Side chains at the interface of a minibinder and a MarR regulator

The surface this binder covers is mostly helical, a patch of leucines and alanines bordered by charged side chains. It belongs to a MarR family transcriptional regulator from Desulfovibrio, and the binder is a helical miniprotein of 80 residues.

Target sequence: MAGYVYSWAIRPPEPEDPMETHSSDIGELLAQAARLWTQAQGRRLRDLGVLPGQAAALRLLWEQDGRTQAELRRLAGVEQPTMAKTLQRMVRDGLVRREPDPADRRKQRVHLAPRAQELRAALSLAEKDMEATALAGFTGEERERLARLLAALGQGLRADLNEGPLVLLDVVAES

Starting binder sequence: LVDREEVRRFYENVLREKEERGFILTPENAEAMAPYLAFSSYADLLEERGIESEEEKDRLYRELKDVAREAVEEVLRRNQ

Predicted starting complex, target first:
């Protein structure tokens, strides 16, 4: 971190009342925090030699070992060549092994290697450390309150999305 | 399979950087920290050394974890 003092110091013209620009601060802060959280997770994955596509595959296999390569591709939401390359790297690194499905030899089943369970523990530690770092300025009570507030926000959003406000339907119909 | 002193210094640097950011190494999390450190170098060393057999991968991983454990223990001692 060097050489970036004041390079962004040019401020945009502000409204006469800067507080008006803060009326949506919660939404913007949440989006920014989510992006930063994801970036911080990505750094911990890179520190462990794990690419994001590999992490997605590992999480799916930790949930259910022996998934087919096609299932992993679909669940991870990636193209077939991308998943194939990802799994090839994971086989090379000894994290998984592939074998034909006994019931359908056209399918390849993917199984975790034993050391992949230790990788799970390492990733869990990294994520706990990341969370502790991000929340270092918070007391335990503040951390618990933040969790409750975020959960409540999520439930409010779930209710909104499930019930679909009639005003939104009337105003943006067909959007 | 590795230069153990070079790897130990790397792991100690990783731990130092984490402690500077507020990580607290305890005996309780030390068990997971050794695999964490080992995986921080495992994939690169596999590629660098051209290791292909599962036996050699196991040996590399165990060796890295052993060195990582030594680094973790040294840091715990210094923090007393």
């Amino acid at each position: 971190m060097a050489g970036y003092v004041y390079s962004w110091a040019i401020r945009p013209p502000e409204p006469e009342d800067p507080m008006e620009t803060h009326s949506s601060d919660i939404g913007e802060l949440l989006a920014q925090a989510a992006r930063l959280w994801t970036q911080a997770q990505g750094r911990r994955l890179r520190d462990l030699g794990v690419l994001p596509g590999q992490a997605a595959a590992l999480r799916l296999l930790w949930e259910q070992d022996g998934r087919t390569q096609a299932e992993l591709r679909r669940l991870a939401g990636v193209e077939q060549p991308t998943m194939a390359k990802t799994l090839q790297r994971m086989v090379r690194d000894g994290l998984v092994r592939r074998e034909p499905d006994p019931a359908d030899r056209r399918k390849q089943r993917v199984h975790l290697a034993p050391r992949a369970q230790e990788l799970r523990a390492a990733l869990s530690l990294a994520e706990k450390d990341m969370e502790a770092t991000a929340l270092a300025g918070f007391t335990g009570e503040e951390r618990e309150r933040l969790a409750r507030l975020l959960a409540a926000l999520g439930q409010g959003l779930r209710a909104d999305l499930n019930e679909g406000p009639l005003v939104l339907l009337d105003v943006v119909a067909e959007s | 399979l590795v230069d153990r002193e070079e790897v130990r210094r790397f792991y100690e640097n990783v731990l130092r950087e984490k402690e500077e950011r507020g990580f607290i190494l305890t005996p309780e999390n030390a068990e997971a920290m050794a695999p964490y450190l080992a995986f921080s170098s495992y994939a690169d060393l596999l590629e660098e050394r051209g290791i292909e057999s599962e036996e050699e991968k196991d040996r590399l991983y165990r060796e890295l974890k052993d060195v990582a454990r030594e680094a973790v223990e040294e840091v715990l001692r210094r923090n007393q």

On the target, L48, L119, A121, A122, L125 and A126 supply the nonpolar surface, while R89, D93, R115, E118 and D129 are among the charges. The binder lays its second helix across this site, with further contacts from its first and third. Structures and outcomes alike are computed, not measured, with each mutation's effect inferred from the predicted interface. Every trial alters the best design so far, called the template, and is compared with it.

Trial 1 makes D66S in the binder's third helix, where the aspartate has no lasting contact with the target. Predicted binding by the variant resembles that of the template. The serine makes no lasting contact either, which probably explains why losing the charge matters so little. The template keeps D66.

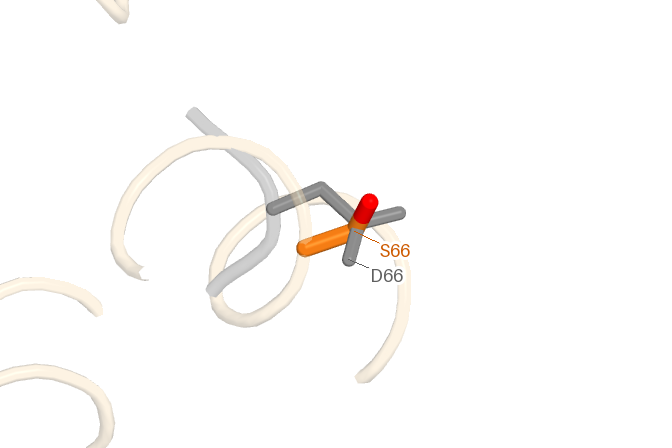
D66S, with the old side chain in gray and the new one in orange; target residues, blue in the close-ups, are too distant to appear here. Here and below, any dashes link polar atoms that lie close in one sampled model; the text goes by what most predictions agree on, which may be fewer bonds.

Trial 2 makes L46F+E47Q in the second helix. L46 rests against target D93, and E47 forms a salt bridge with target R89. Incorporating the pair is expected to reduce affinity sharply. F46 still lies against D93, but Q47 loses the salt bridge and only grazes target R92. The missing charge pair is a plausible cause, although the bulkier ring could also contribute. Neither mutation is kept.

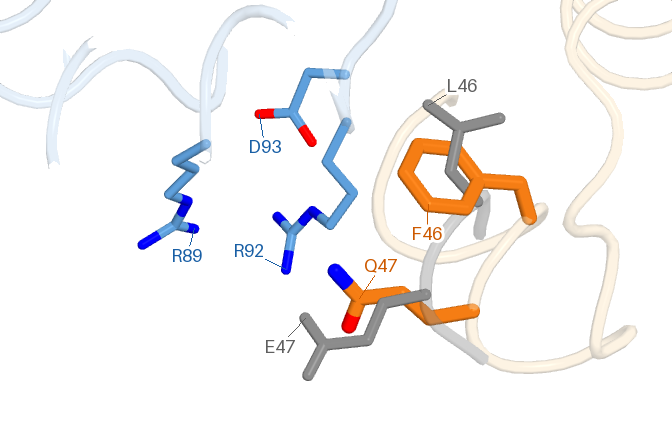
L46F+E47Q beside target R89, R92 and D93.

Trial 3 makes D58E+Y61D in the third helix. D58 pairs with target R115, while Y61 lies against target E118 and hydrogen bonds to it. Following these mutations, the target is predicted to be bound far worse than by the template. The variant cannot be placed reliably, so its contacts are unknown. An aspartate at position 61 may repel E118, and the longer glutamate may meet R115 less well, but the effects cannot be separated. The template stands.

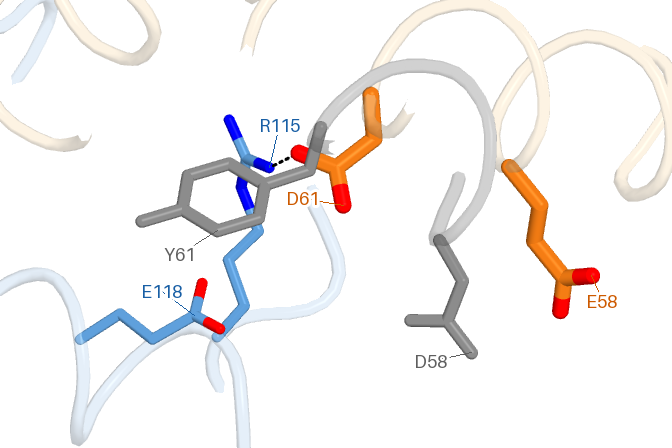
D58E+Y61D with target R115 and E118.

Trial 4 makes R21S in the first helix, where the arginine sits near the like charges of target R43 and R44. Against the template, R21S is predicted to make a better binder. S21 has no persistent target contact, and elsewhere binder K65 now nestles against target E118. The likely benefit is relief of repulsion: removing an unfavorable neighbor can help even when its replacement touches nothing. R21S enters the template.

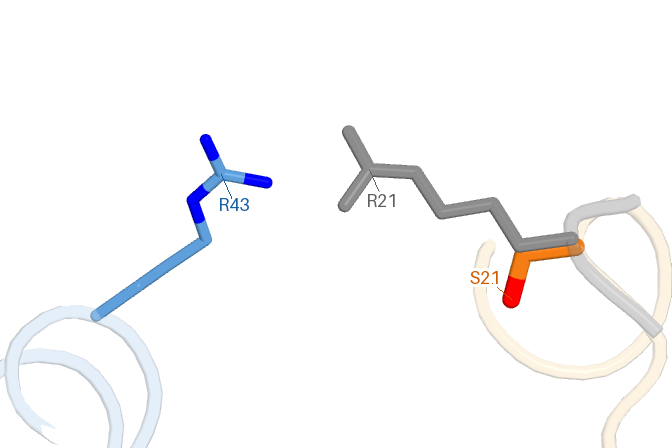
R21S near target R43.

Trial 5 makes S41A+A43K in the second helix. S41 has no regular partner on the target, and A43 lightly brushes target G49 and D93. Owing to the pair, the modelled complex strengthens. A41 remains out of contact, while K43 lies against G49 and forms a salt bridge with D93, though it also approaches the positive target R89. The new bridge may help, and so may alanine's greater preference for a helix than serine's. Neither is isolated, and both are carried forward.

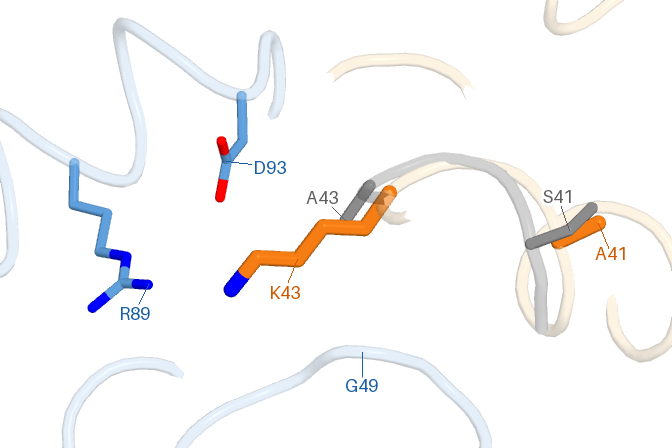
S41A+A43K with target G49, R89 and D93.

Trial 6 makes P35F+K43A in the second helix. P35 touches target E118, and K43 has the contacts just described with target G49 and D93, near R89. Predicted binding by this variant surpasses that of the template. F35 covers target E118 and A121, while the restored A43 only skims G49. Binder Y36 gains a hydrogen bond to target D47 but leaves target A122, binder F39 gains contact with E118, and binder K57 recovers a hydrogen bond to the backbone of target V91, lost in trial 5.

Replacing proline with phenylalanine plausibly buries more surface and makes the helix more regular. Removing the lysine sacrifices a salt bridge but may ease repulsion from R89, so the credit cannot be divided. The template now carries R21S+P35F+S41A.

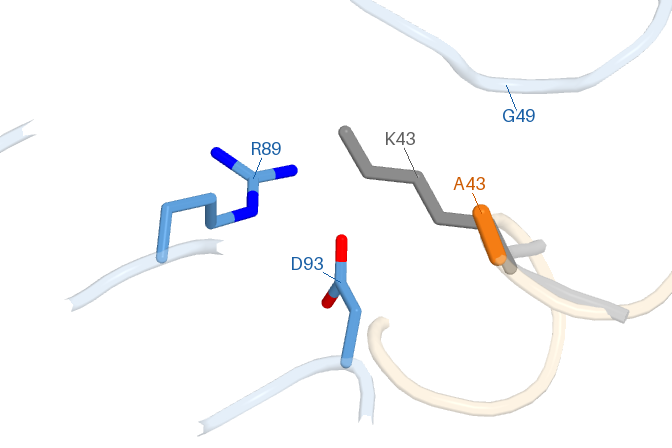
K43A with target G49, R89 and D93.

Trial 7 makes F39M+S40L in the second helix. F39 sits among target L95, R115, E118 and L119, and S40 just reaches target D47 and L48. Incorporating both is predicted to reduce affinity greatly, and no dependable bound arrangement emerges. Flexible methionine may fill the ring's space poorly, or leucine may crowd a spot that suits a small residue. Both are dropped.

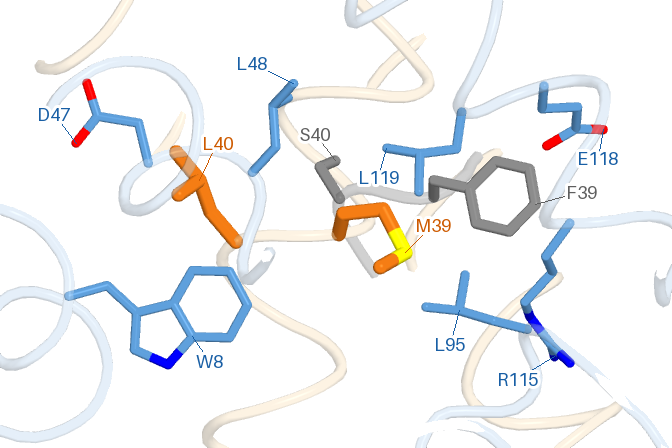
F39M+S40L amid target residues including D47, L48, L95, R115, E118 and L119.

Trial 8 makes A32V+Y61W. A32, in the second helix, contacts target A121 and L125. Y61, in the third, lies against target R115 and E118 and hydrogen bonds to the latter. Following the pair, the target is expected to be bound much less well than by the template. The variant's position on the target is uncertain. Both mutations add bulk at existing contacts, valine is less suited to a helix, and tryptophan lacks the tyrosine hydroxyl, so either could be responsible. The template is unchanged.

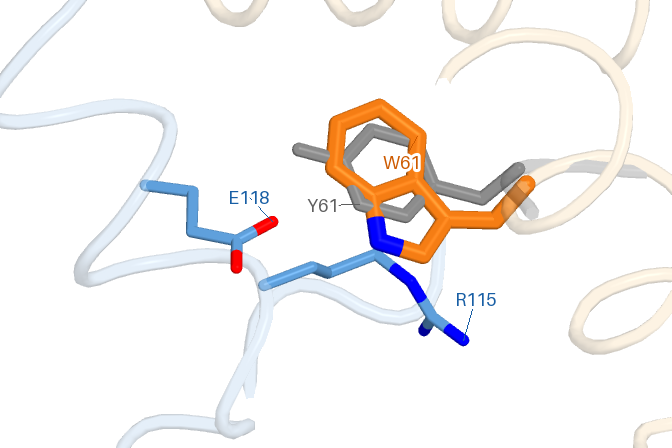
Y61W with target R115 and E118, the variant laid onto the template's pose.

Trial 9 makes M33Y+F39H in the second helix. M33 touches target L125, and F39 occupies the site lined by target L95, R115, E118 and L119. Against the template, the pair is predicted to yield a far poorer binder. No trustworthy contacts can be read for it. Histidine is smaller and more polar than phenylalanine and may suit the leucines badly, while a rigid tyrosine may not fit where methionine does. Neither is retained.

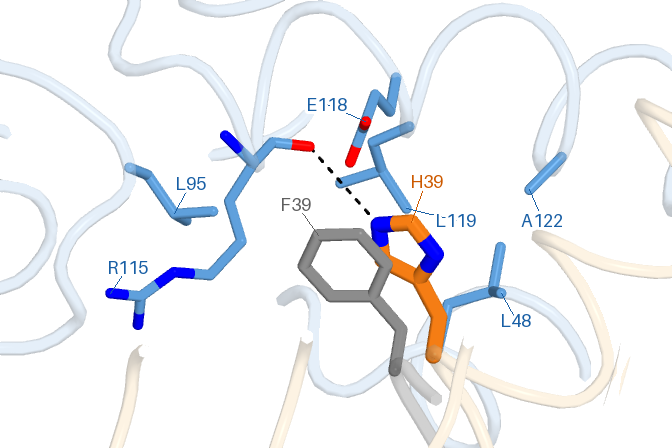
F39H among target L48, L95, R115, E118, L119 and A122.

Trial 10 makes K18Y in the first helix, where the lysine forms a salt bridge with target D129. Owing to this mutation alone, the modelled complex weakens greatly, and the binder has no well-defined placement. Tyrosine cannot supply the positive charge, which suggests that the salt bridge matters, though the ring may also be hard to accommodate. K18 stays.

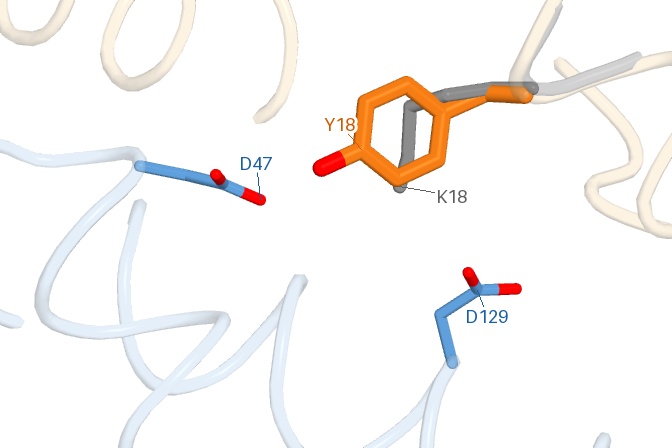
K18Y near target D47 and D129, superimposed on the template's pose.

Trial 11 makes A32D in the second helix, at the alanine touching target A121 and L125. Predicted binding by the variant is about level with the template's. D32 keeps the contact with L125 but not with A121. Perhaps this position is open enough for the carboxylate to face water. That tolerance shifts suspicion in trial 8 toward Y61W, although it does not clear the branched valine. The template keeps A32.

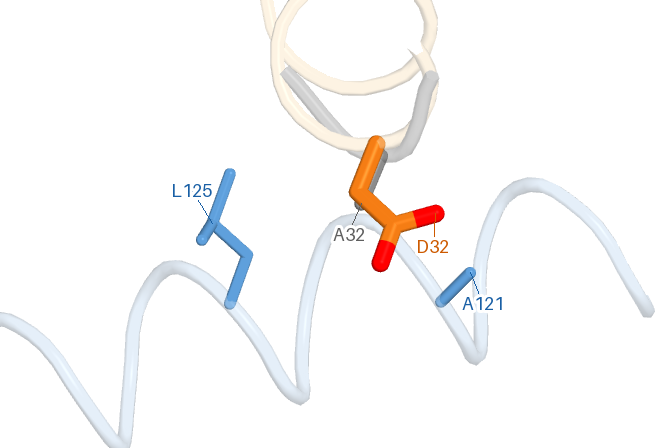
A32D beside target A121 and L125.

Trial 12 makes D58F in the third helix, replacing the aspartate paired with target R115. Incorporating D58F is expected to lower affinity by a wide margin. The prediction does not settle on a binding mode. A large neutral ring cannot replace the salt bridge, and its bulk may also disturb the binder side chains gathered around R115. D58 is retained.

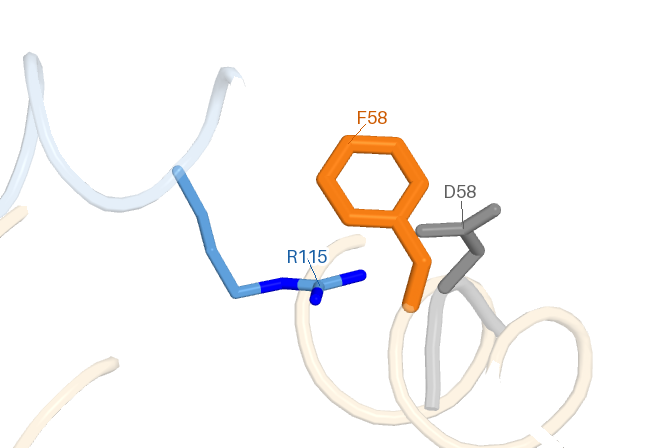
D58F with target R115, the variant overlaid on the template's pose.

Trial 13 makes A43K+K57L. A43, in the second helix, grazes target G49, and K57, in the third, hydrogen bonds to the backbone of target V91 and R92. Following these mutations, the target is predicted to be bound far more weakly than by the template, and the new contacts cannot be assigned. K57L is the likelier cause, since leucine's side chain cannot donate hydrogen bonds and K43 appears in the improved design of trial 5. That design lacks F35, however, so the inference is not secure. Both are discarded.

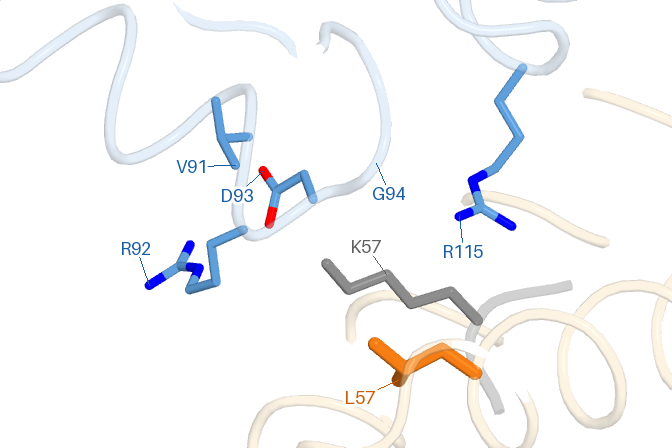
K57L with target V91, R92, D93, G94 and R115.

Trial 14 makes Y42L in the second helix. The tyrosine rests against target D93 and R115 and hydrogen bonds to the D93 backbone. Against the template, Y42L is predicted to leave a much poorer binder. L42 makes only a glancing contact with R115. Binder Y36 loses its hydrogen bond to target D47, binder F39 leaves target L95, and binder L46 leaves D93. Y36 does regain target A122, and binder K57 forms a salt bridge with D93, but these apparently do not compensate. Leucine probably lacks both the reach and the hydroxyl needed here, and Y42 stays.

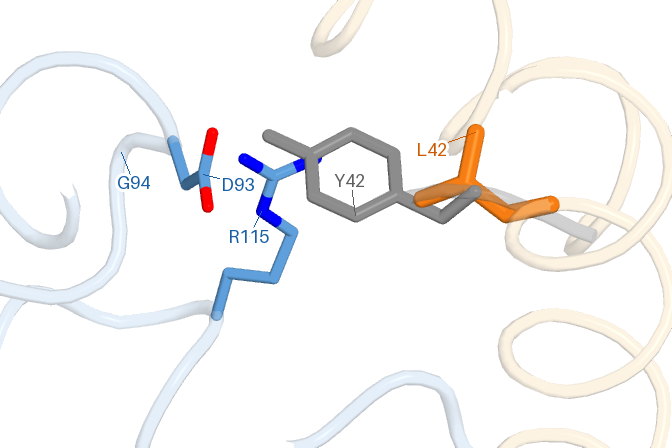
Y42L with target D93, G94 and R115.

Trial 15 makes K18H+Y42Q, altering the first-helix lysine paired with target D129 and the second-helix tyrosine against target D93 and R115. Owing to the pair, the computed complex weakens severely, with no reliable docking geometry. Histidine is mostly neutral, and glutamine can hydrogen bond but offers no aromatic face. Each position has already proved sensitive on its own, so either mutation might suffice. Neither is adopted.

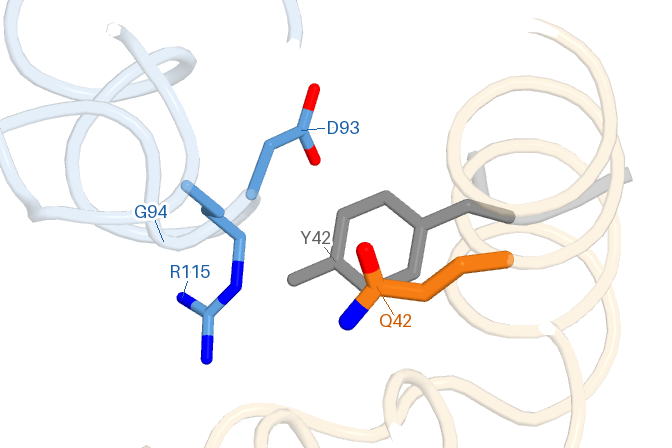
Y42Q with target D93, G94 and R115, placed on the template's pose.

Trial 16 makes F39M alone, at the second-helix ring surrounded by target L95, R115, E118 and L119. Predicted binding by the variant trails far behind that of the template, and where it sits is unresolved. F39M is therefore enough for a loss like that of trial 7, leaving the effect of S40L unknown. Because methionine is also nonpolar, the site seems to need the ring's flat, rigid shape as well as its hydrophobicity. F39 remains.

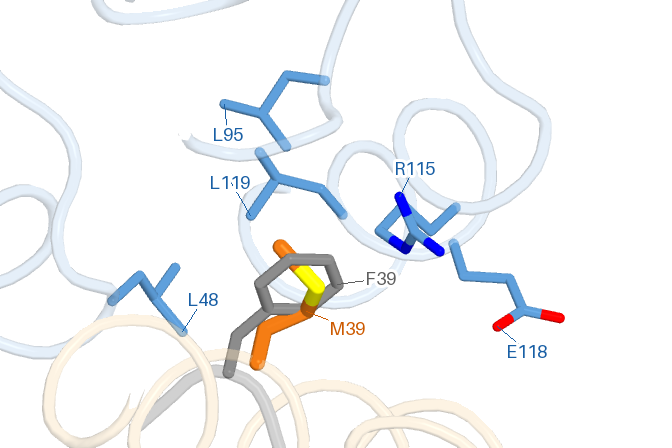
F39M with target L48, L95, R115, E118 and L119, overlaid on the template's pose.

Trial 17 makes Y42R, again replacing the tyrosine that contacts target R115 and D93 and bonds to the latter's backbone. Incorporating Y42R is predicted to reduce affinity steeply. R42 forms a salt bridge with D93 but brings its positive charge close to R115. Binder Y36 trades its bond to target D47 for contact with target A122, binder F39 leaves target L95, and binder F23 leaves target D129. Repulsion and lost packing likely outweigh the new bridge, showing why a charge must be judged against all its neighbors. The template keeps Y42.

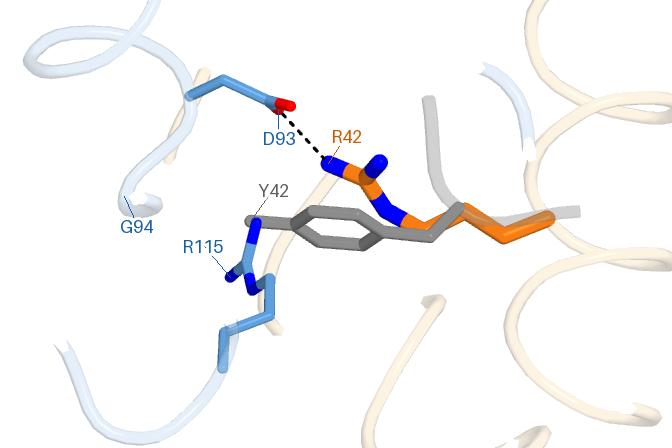
Y42R with target D93, G94 and R115.

The best design overall is the template from trial 6, R21S+P35F+S41A, which is predicted to bind far better than the starting design and has a confidently modelled interface.

Final binder sequence: LVDREEVRRFYENVLREKEESGFILTPENAEAMAFYLAFSAYADLLEERGIESEEEKDRLYRELKDVAREAVEEVLRRNQ

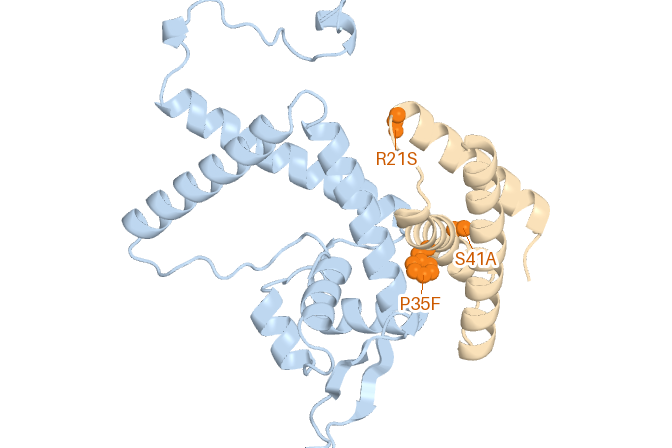
The whole final complex, with the target in pale blue, the binder in pale orange and the side chains changed by R21S+P35F+S41A as orange spheres.

The predictions favor a binder with aromatic side chains along its second helix. The clearest cases are phenylalanine at 39, against target L95 and L119, and tyrosine at 42, reaching the backbone of target D93. Binder F35, Y36 and Y61 extend the aromatic contacts, and binder F23 and M33 cover target L125, though none of these is tested alone. Around this core, the predictions favor lysine at binder position 18 for target D129, aspartate at 58 for target R115 and, less certainly, glutamate at 47 for target R89 and lysine at 57 for the backbone of target V91 and R92.

Near target R43 and R44, they prefer a small neutral serine to arginine at binder position 21, while serine at 66 and aspartate at 32 make little difference. The changes to avoid are those that give up the rings at binder positions 39 and 42, even for another nonpolar side chain or a new salt bridge, and those that trade the charges at 18 and 58 for aromatic bulk.